The target is the Gp15 protein of a Listeria bacteriophage.

Target sequence: MTMFSLTSKKNKADRHVTYKGEKVLISITFDNVIKAIKLYDDKFLKENQKIYIMYRMFVKDYKKYNHTPRDVIRITDLIYKELNKSDSDTGAADNEELYNFFEDAERIYASFLIDYNIDLLNEVGVLSWDEFIALFNNLSEKTPIMQAIMYRGCEVPSGPENKEERRRIRKMKEFYELKSQREKREKQILEQMEKEFL

Starting minibinder sequence: MDELEELIRIIFKALGFDEDEVDFLIELFEQFDDENPMLYNLFSLLSYMDEDEVESILEENGLDELYEEFLEWKKEKQ

In silico complex, binder last:
């Protein structure tokens, strides 16, 4: 796991990947990474189009390098490897059940204003992914996104003494339910019904 | 296809792509397997580019309303 460092510039947005001895300057801002997440699963784009968009999005001043299409493919692969170092070390990106950067965008925006007085729209192109994730993971319980995460993840209490609390939590879980998770559950139910009917 | 290719050239040249980049993009559109309409492929590609420039160019070409309808529809399909 790569630790966030206060004594290094490694967590800043601007980084380099090395390709054929050349240092290629890339920008790993939070907005670029969120766009990359959307891009990865885009069913309307061909793989080579996705590669080109990734390259253009992340490589700063990309035209100065005069890279060939083969170079673009290879450099994009290096960019993916750089992004995966962060994801594999944190675990935060694995919580599809608890938050979604697209469905929760307004909650995340408000939460950063509440806790940090940071306007994320003003940070587009500036705030690094590592900085964003460090701040996101340390949002207080009072913030809208952390409230949503808490209700999505908490257990429904059992027993007759918890009747009112159980009712409240179920209501809050329904209110905060991610559309993506509801659709996943419904798809699984439909597939199970089809299997039972043969 | 010649009409869609011409449109693609107009849009991307307005977005600052040079001739080599436009030629490359045209080749990528031609490799499409026809599962999705090429206009949807173009619109999806544009959605990752500068929003203000894309909106202006599409309005100039009478495509802005179709583009917004596509984006709303895509949002529900992903």
């Amino acid at each position: 796991m790569t630790m966030f460092s206060l004594t290094s510039k490694k967590n800043k947005a601007d980084r380099h990947v090395t390709y054929k001895g050349e240092k290629v300057l890339i920008s790993i801002t939070f907005d670029n990474v969120i766009k990359a997440i959307k891009l990865y699963d885009d069913k309307f784009l061909k793989e080579n189009q996705k590669i080109y968009i990734m390259y253009r999005m992340f490589v700063k001043d990309y035209k100065k390098y005069n890279h060939t299409p083969r170079d673009v493919i290879r450099i994009t692969d290096l960019i993916y490897k750089e992004l995966n170092k962060s994801d594999s070390d944190t675990g935060a990106a694995d919580n599809e059940e608890l938050y979604n950067f697209f469905e929760d965008a307004e909650r995340i925006y408000a939460s950063f204003l509440i806790d940090y007085n940071i306007d994320l729209l003003n940070e587009v192109g500036v705030l690094s992914w590592d900085e964003f994730i460090a701040l996101f993971n340390n949002l207080s319980e009072k913030t809208p996104i952390m409230q949503a995460i808490m209700y999505r993840g908490c257990e429904v209490p059992s027993g007759p003494e918890n009747k009112e609390e159980r009712r409240r939590i179920r209501k809050m879980k329904e209110f905060y339910e991610l559309k993506s998770q509801r659709e996943k559950r419904e798809k699984q139910i439909l597939e199970q019904m089809e299997k039972e009917f043969l | 296809m010649d009409e869609l290719e011409e449109l693609i050239r107009i849009i991307f040249k307005a977005l600052g792509f040079d001739e080599d980049e436009v030629d490359f993009l045209i080749e990528l559109f031609e490799q499409f397997d026809d599962e999705n309409p090429m206009l949807y492929n173009l619109f999806s590609l544009l959605s990752y580019m500068d929003e203000d420039e894309v909106e202006s160019i599409l309005e100039e070409n009478g495509l802005d309303e179709l583009y917004e309808e596509f984006l709303e529809w895509k949002k529900e399909k992903q």

All structures and effects described here come from computation, not from experiment.

## L28G and Y40N

Binder L28 rests against the target's N48 and Q49, and binder Y40 against its F44. What happens when both shrink?

The mutant is predicted to bind more tightly, and both mutations stay. G28 only grazes target K46, while N40 still meets F44. The backbones of binder F24 and L25 gain hydrogen bonds to target N48 and Q49, respectively, perhaps because a smaller loop residue lets their helix settle closer.

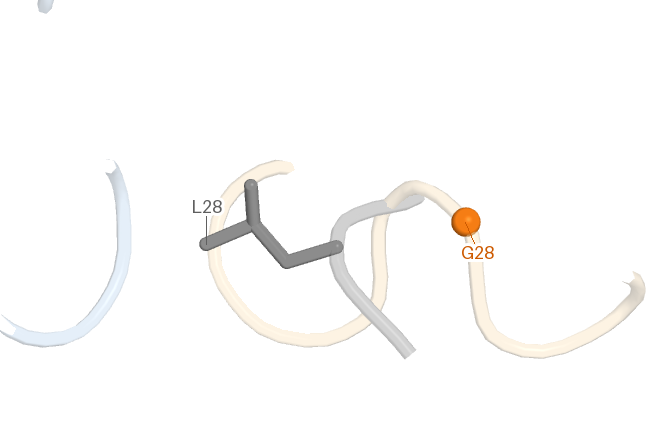
L28G, with the old binder overlaid on the new pose, old side chain gray and new orange; target residues, blue in close-ups, are too distant to appear. Here and below, any dashes link polar atoms that lie close in one sampled model; only those that persist from model to model count as bonds in the text.

## L25V and K74Q

Binder L25 touches target Q49 and Y52, while binder K74 forms a salt bridge with target D42 and leans on F44. Can valine and glutamine stand in?

The pair is predicted to impair binding. V25 keeps Y52 but loses Q49, and the uncharged Q74 gives up the salt bridge. Either loss could be responsible.

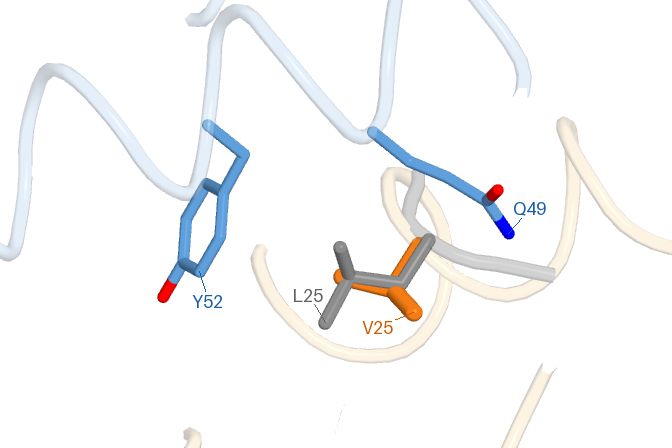
L25V beside target Q49 and Y52.

## F17W and N41H

Binder F17 lies against target Y52 and R56, and binder N41 hydrogen-bonds to target Q49 and the F44 backbone. How do larger side chains fare?

The calculation disfavors them. Both preserve those contacts, but binder E21 loses its hydrogen bond to Y52 and binder L25 its packing there. The added bulk may displace these neighbors.

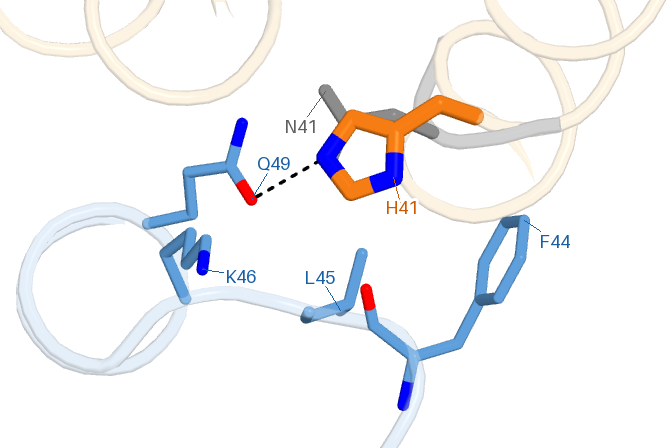
N41H among target F44, L45, K46 and Q49.

## F17L

What if binder F17, against target Y52 and R56, becomes leucine instead?

This is a predicted gain and becomes the best design so far. L17 touches just Y52, while binder N36 picks up packing and a hydrogen bond with target F44. A smaller hydrophobic residue may fit this loop more comfortably.

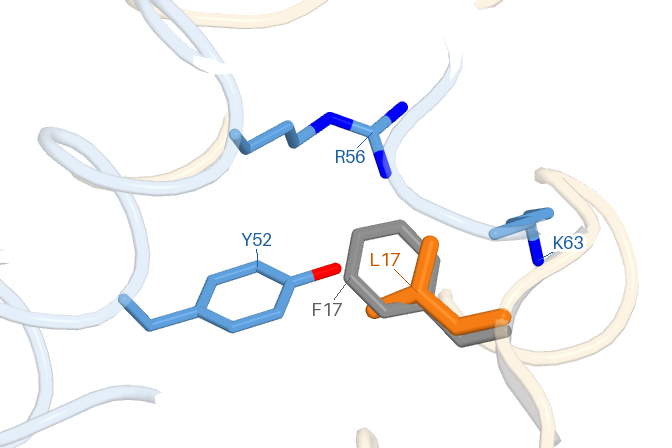
F17L near target Y52, R56 and K63.

## L17E and L25T

Binder L17 and L25 both touch target Y52, with L25 also meeting Q49. Would polar residues suit this surface?

A large loss is predicted. E17 hydrogen-bonds to target Y52 and Y62 and pairs with R56, but T25 scarcely reaches Q49. Binder E21 and F24 lose their hydrogen bonds to target Y52 and N48, respectively. The new bonds probably cannot repay these losses and the missing hydrophobic cover.

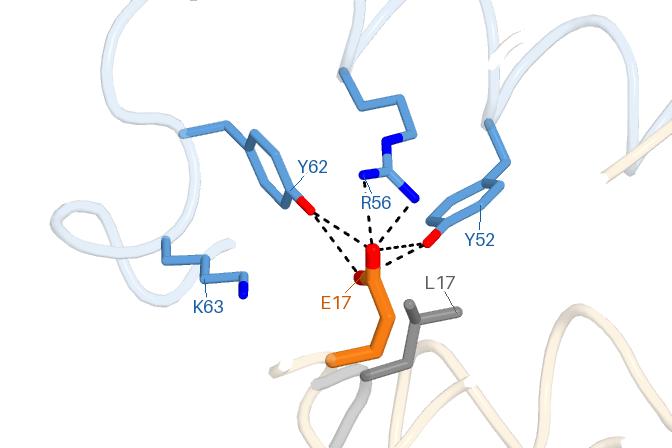
L17E with target Y52, R56, Y62 and K63.

## G16E and F24T

The backbone of binder G16 bonds to target K63, and the ring of binder F24 sits against target N48, Y52 and P69. What do glutamate and threonine do here?

They are expected to reduce affinity. Both positions keep their backbone hydrogen bonds, but the ring's packing disappears and binder L17 leaves Y52. Threonine is probably too small, though replacing a flexible loop glycine may also cost something.

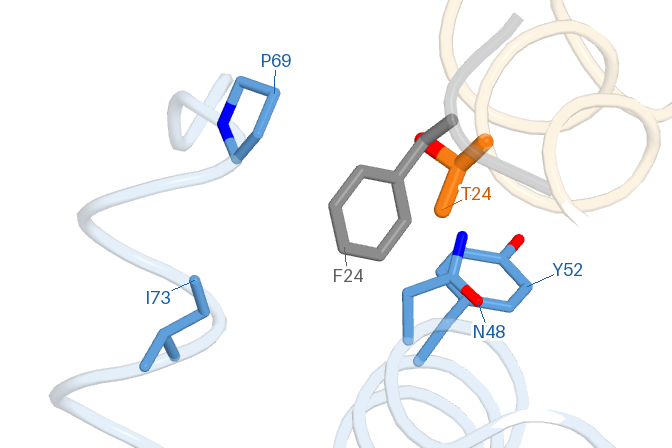
F24T beside target N48, Y52, P69 and I73.

## L25Q and N41K

Binder L25 contacts target Q49 and Y52, while binder N41 links target Q49 and the F44 backbone. How does the target receive glutamine and lysine?

This mutant is predicted to bind far more weakly. Q25 still touches Q49 and K41 touches F44, but both positions lose their hydrogen bonds, and binder E21 parts from Y52. Lysine likely cannot reproduce the geometry of asparagine's short amide, which both donates and accepts hydrogen bonds.

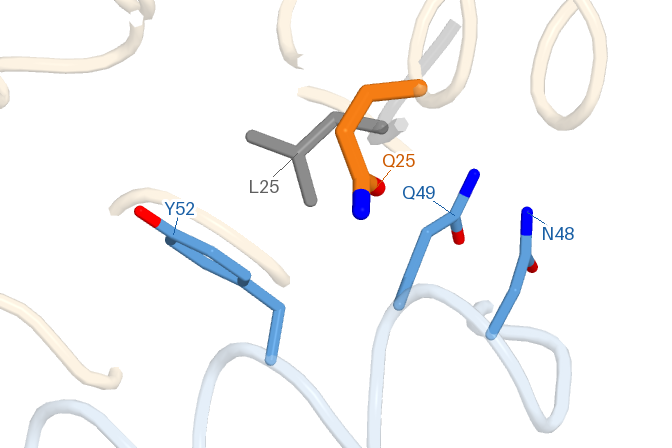
L25Q near target N48, Q49 and Y52.

## Y48M and K74G

Binder Y48 nestles against target L39, L45 and I53 and hydrogen-bonds to D42, the salt-bridge partner of binder K74. Are methionine and glycine workable alternatives?

The calculation strongly disfavors them and finds no reliable bound arrangement, so there are no new contacts to inspect. Removing a hydroxyl and a positive charge from around D42 together is a plausible cause.

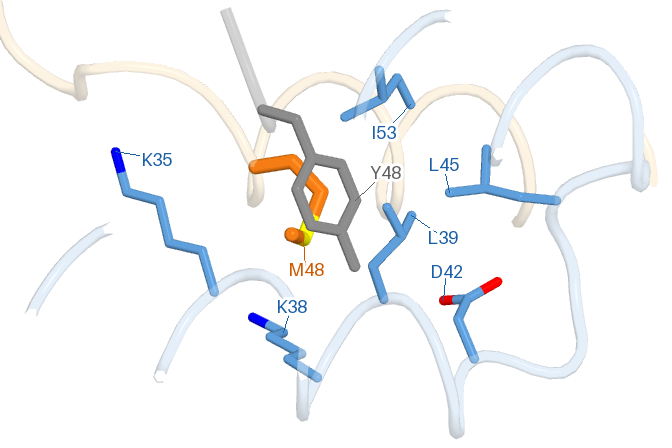
Y48M with target K35, K38, L39, D42, L45 and I53.

## Q78E

The binder's terminal Q78 only brushes target K38. Does an opposite charge make a difference?

Predicted binding is essentially unchanged, so Q78 stays. E78 forms a salt bridge with K38, while binder N36 loses its hydrogen bond to target F44. A charge pair at a mobile chain end may be worth little in water.

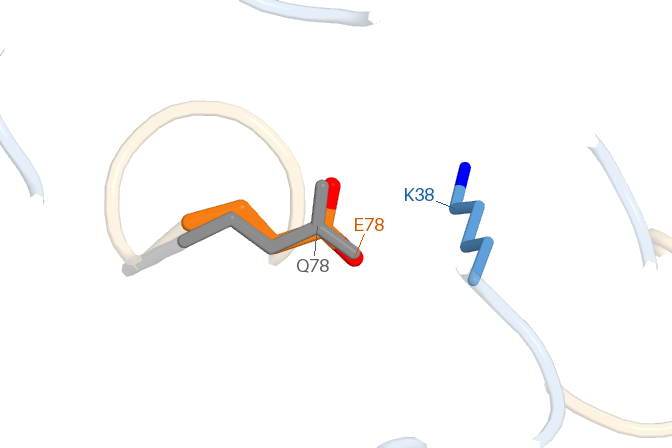
Q78E next to target K38.

## L45I and M49F

Binder L45 meets the target's L45, Q49 and I53, whereas binder M49 just skims its Y52 and R56. What comes of isoleucine and phenylalanine here?

Together they are expected to enhance affinity, and both are carried forward. I45 lets go of I53, but F49 settles against R56 and binder E21 gains packing with target Y62. Aromatic rings pair well with arginine's flat, charged group, which may explain the gain, although neither mutation is tested alone.

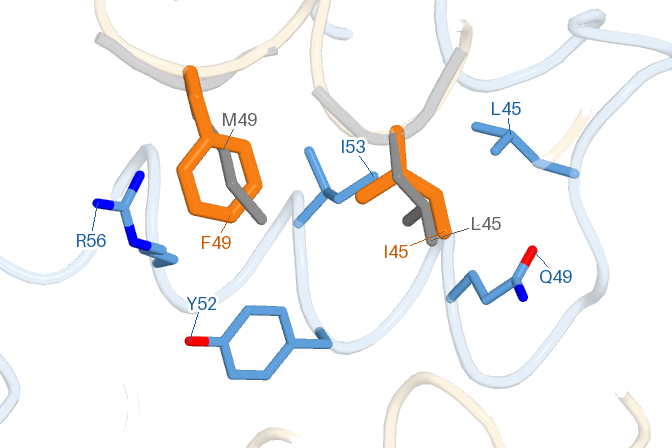
L45I and M49F among target L45, Q49, Y52, I53 and R56.

## L17R and I45K

Binder L17 touches target Y52, and binder I45 touches target L45 and Q49. Can long, positively charged side chains fill these roles?

The predicted loss is large, with no dependable model of the complex. Burying charge is costly, and nearby target R56 may add repulsion, but neither explanation can be checked against contacts.

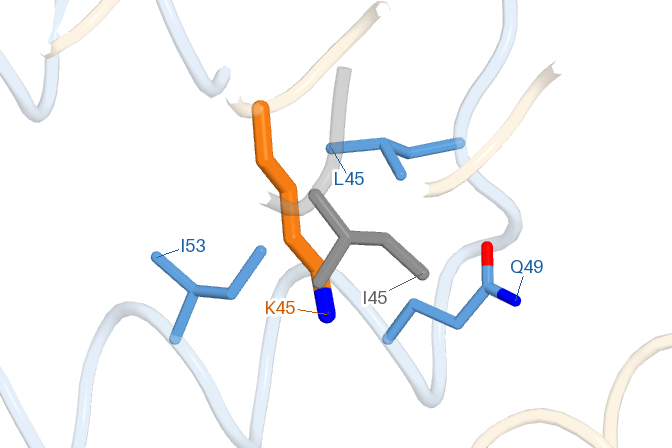
I45K beside target L45, Q49 and I53.

## D20S and F24W

Binder D20 has no lasting target contact, while binder F24 lies against target N48, Y52 and P69. What follows from serine and a larger ring?

The pair is predicted to improve binding and joins the best design so far. W24 keeps the old contacts, reaches target V72 and adds a hydrogen bond to the N48 backbone. S20 remains unengaged, so tryptophan's broad ring and NH group are the likelier contributors, though removing a charge could matter.

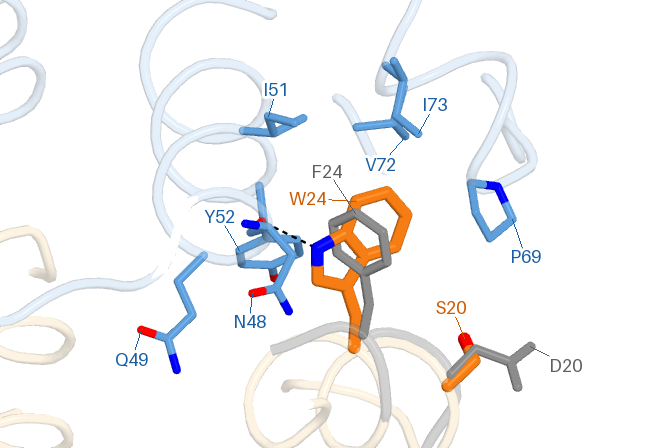
F24W and D20S, with target residues including N48, Y52, P69 and V72.

## L17I and F32Q

Binder L17 rests on target Y52, and binder F32 now has no stable target partner. Do isoleucine and glutamine change anything?

The mutant is predicted to bind more weakly. I17 still touches Y52 and Q32 stays unengaged, but binder E21 loses its hydrogen bonds to target Y52 and Y62. Isoleucine's branching near the backbone may shift the loop, or F32 may support the binder's own fold.

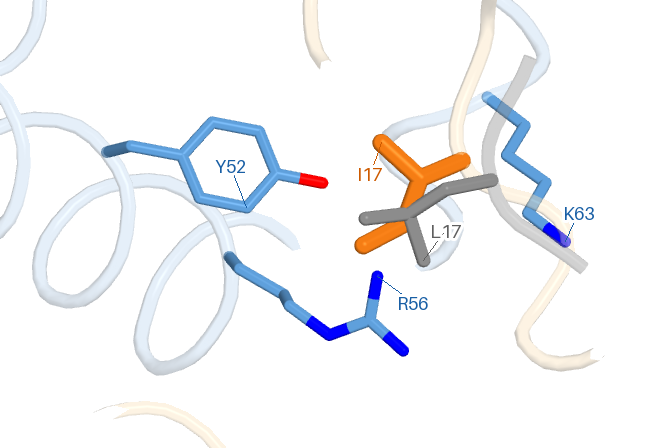
L17I near target Y52, R56 and K63.

## F49Y and F70Y

Binder F49 lies against target R56, and binder F70 against target F44. What does adding a hydroxyl to each ring do?

It is predicted to impair binding severely. Y49 holds on to R56, while Y70 keeps only a glancing contact with F44. A hydroxyl may be awkward to bury, but these modest contact changes do not explain so large a loss.

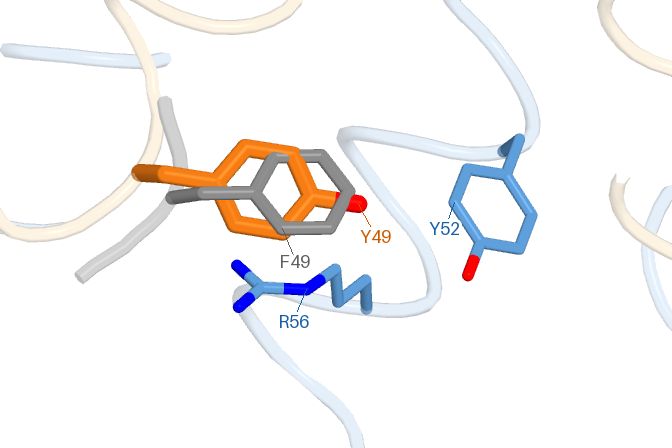
F49Y beside target Y52 and R56.

## Y48W

Binder Y48 covers target L39, L45 and I53 and hydrogen-bonds to D42. How does tryptophan compare?

It is disfavored by the calculation. W48 spreads to target K35 and K38 but lacks the D42 hydrogen bond. Binder E21 also loses target Y62, and the ring of binder W24 loses its bond to the target N48 backbone. Wider packing apparently does not compensate for well-placed polar contacts.

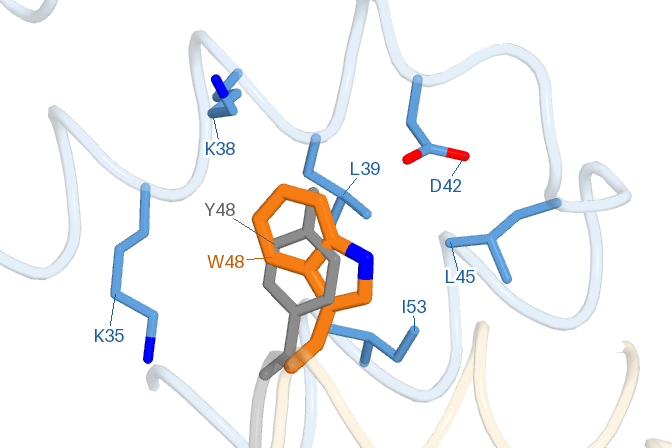
Y48W among target K35, K38, L39, D42, L45 and I53.

## What Gp15 wants from a binder

The best design overall carries F17L, D20S, F24W, L28G, Y40N, L45I and M49F. It has a confidently modelled interface and is predicted to bind far more tightly than the starting design.

Final sequence: MDELEELIRIIFKALGLDESEVDWLIEGFEQFDDENPMLNNLFSILSYFDEDEVESILEENGLDELYEEFLEWKKEKQ

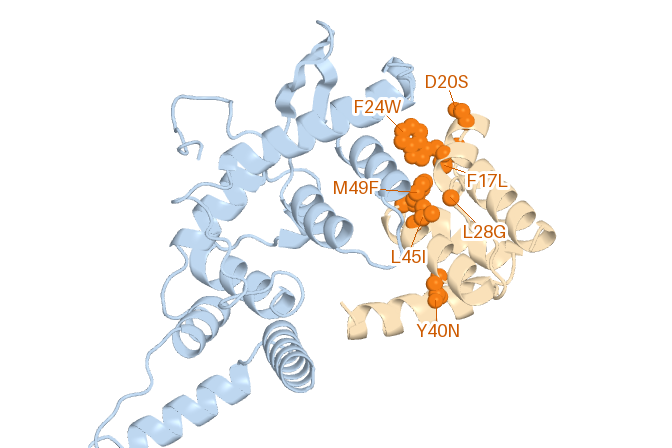
The final complex, with the target pale blue, the binder pale orange and side chains that differ from the start as orange spheres.

The predictions favor hydrophobic cover around target Y52, with leucines at binder positions 17 and 25 and a tryptophan at 24 that extends to target P69 and V72. Binder E21 ties this patch to target Y52, Y62 and K63, and a glycine at binder position 28 may allow a close approach.

Along the neighboring binder helix, they favor asparagine at 41 for hydrogen bonding, an aliphatic residue at 45 and tyrosine at 48, followed by phenylalanine at 49 against target R56. Binder S44, Y48 and K74 supply hydroxyls and a positive charge to target D42, while binder F70 and W73 surround target F44.

The calculation disfavors mutants that put polar or charged residues at binder positions 17, 25 or 45, shrink 24 or 25, replace N41, Y48 or K74, or add hydroxyls at 49 and 70. Most of this evidence comes from paired mutations, so individual blame remains uncertain. Throughout, a new contact seems to count for little when it comes at the expense of well-fitted existing ones.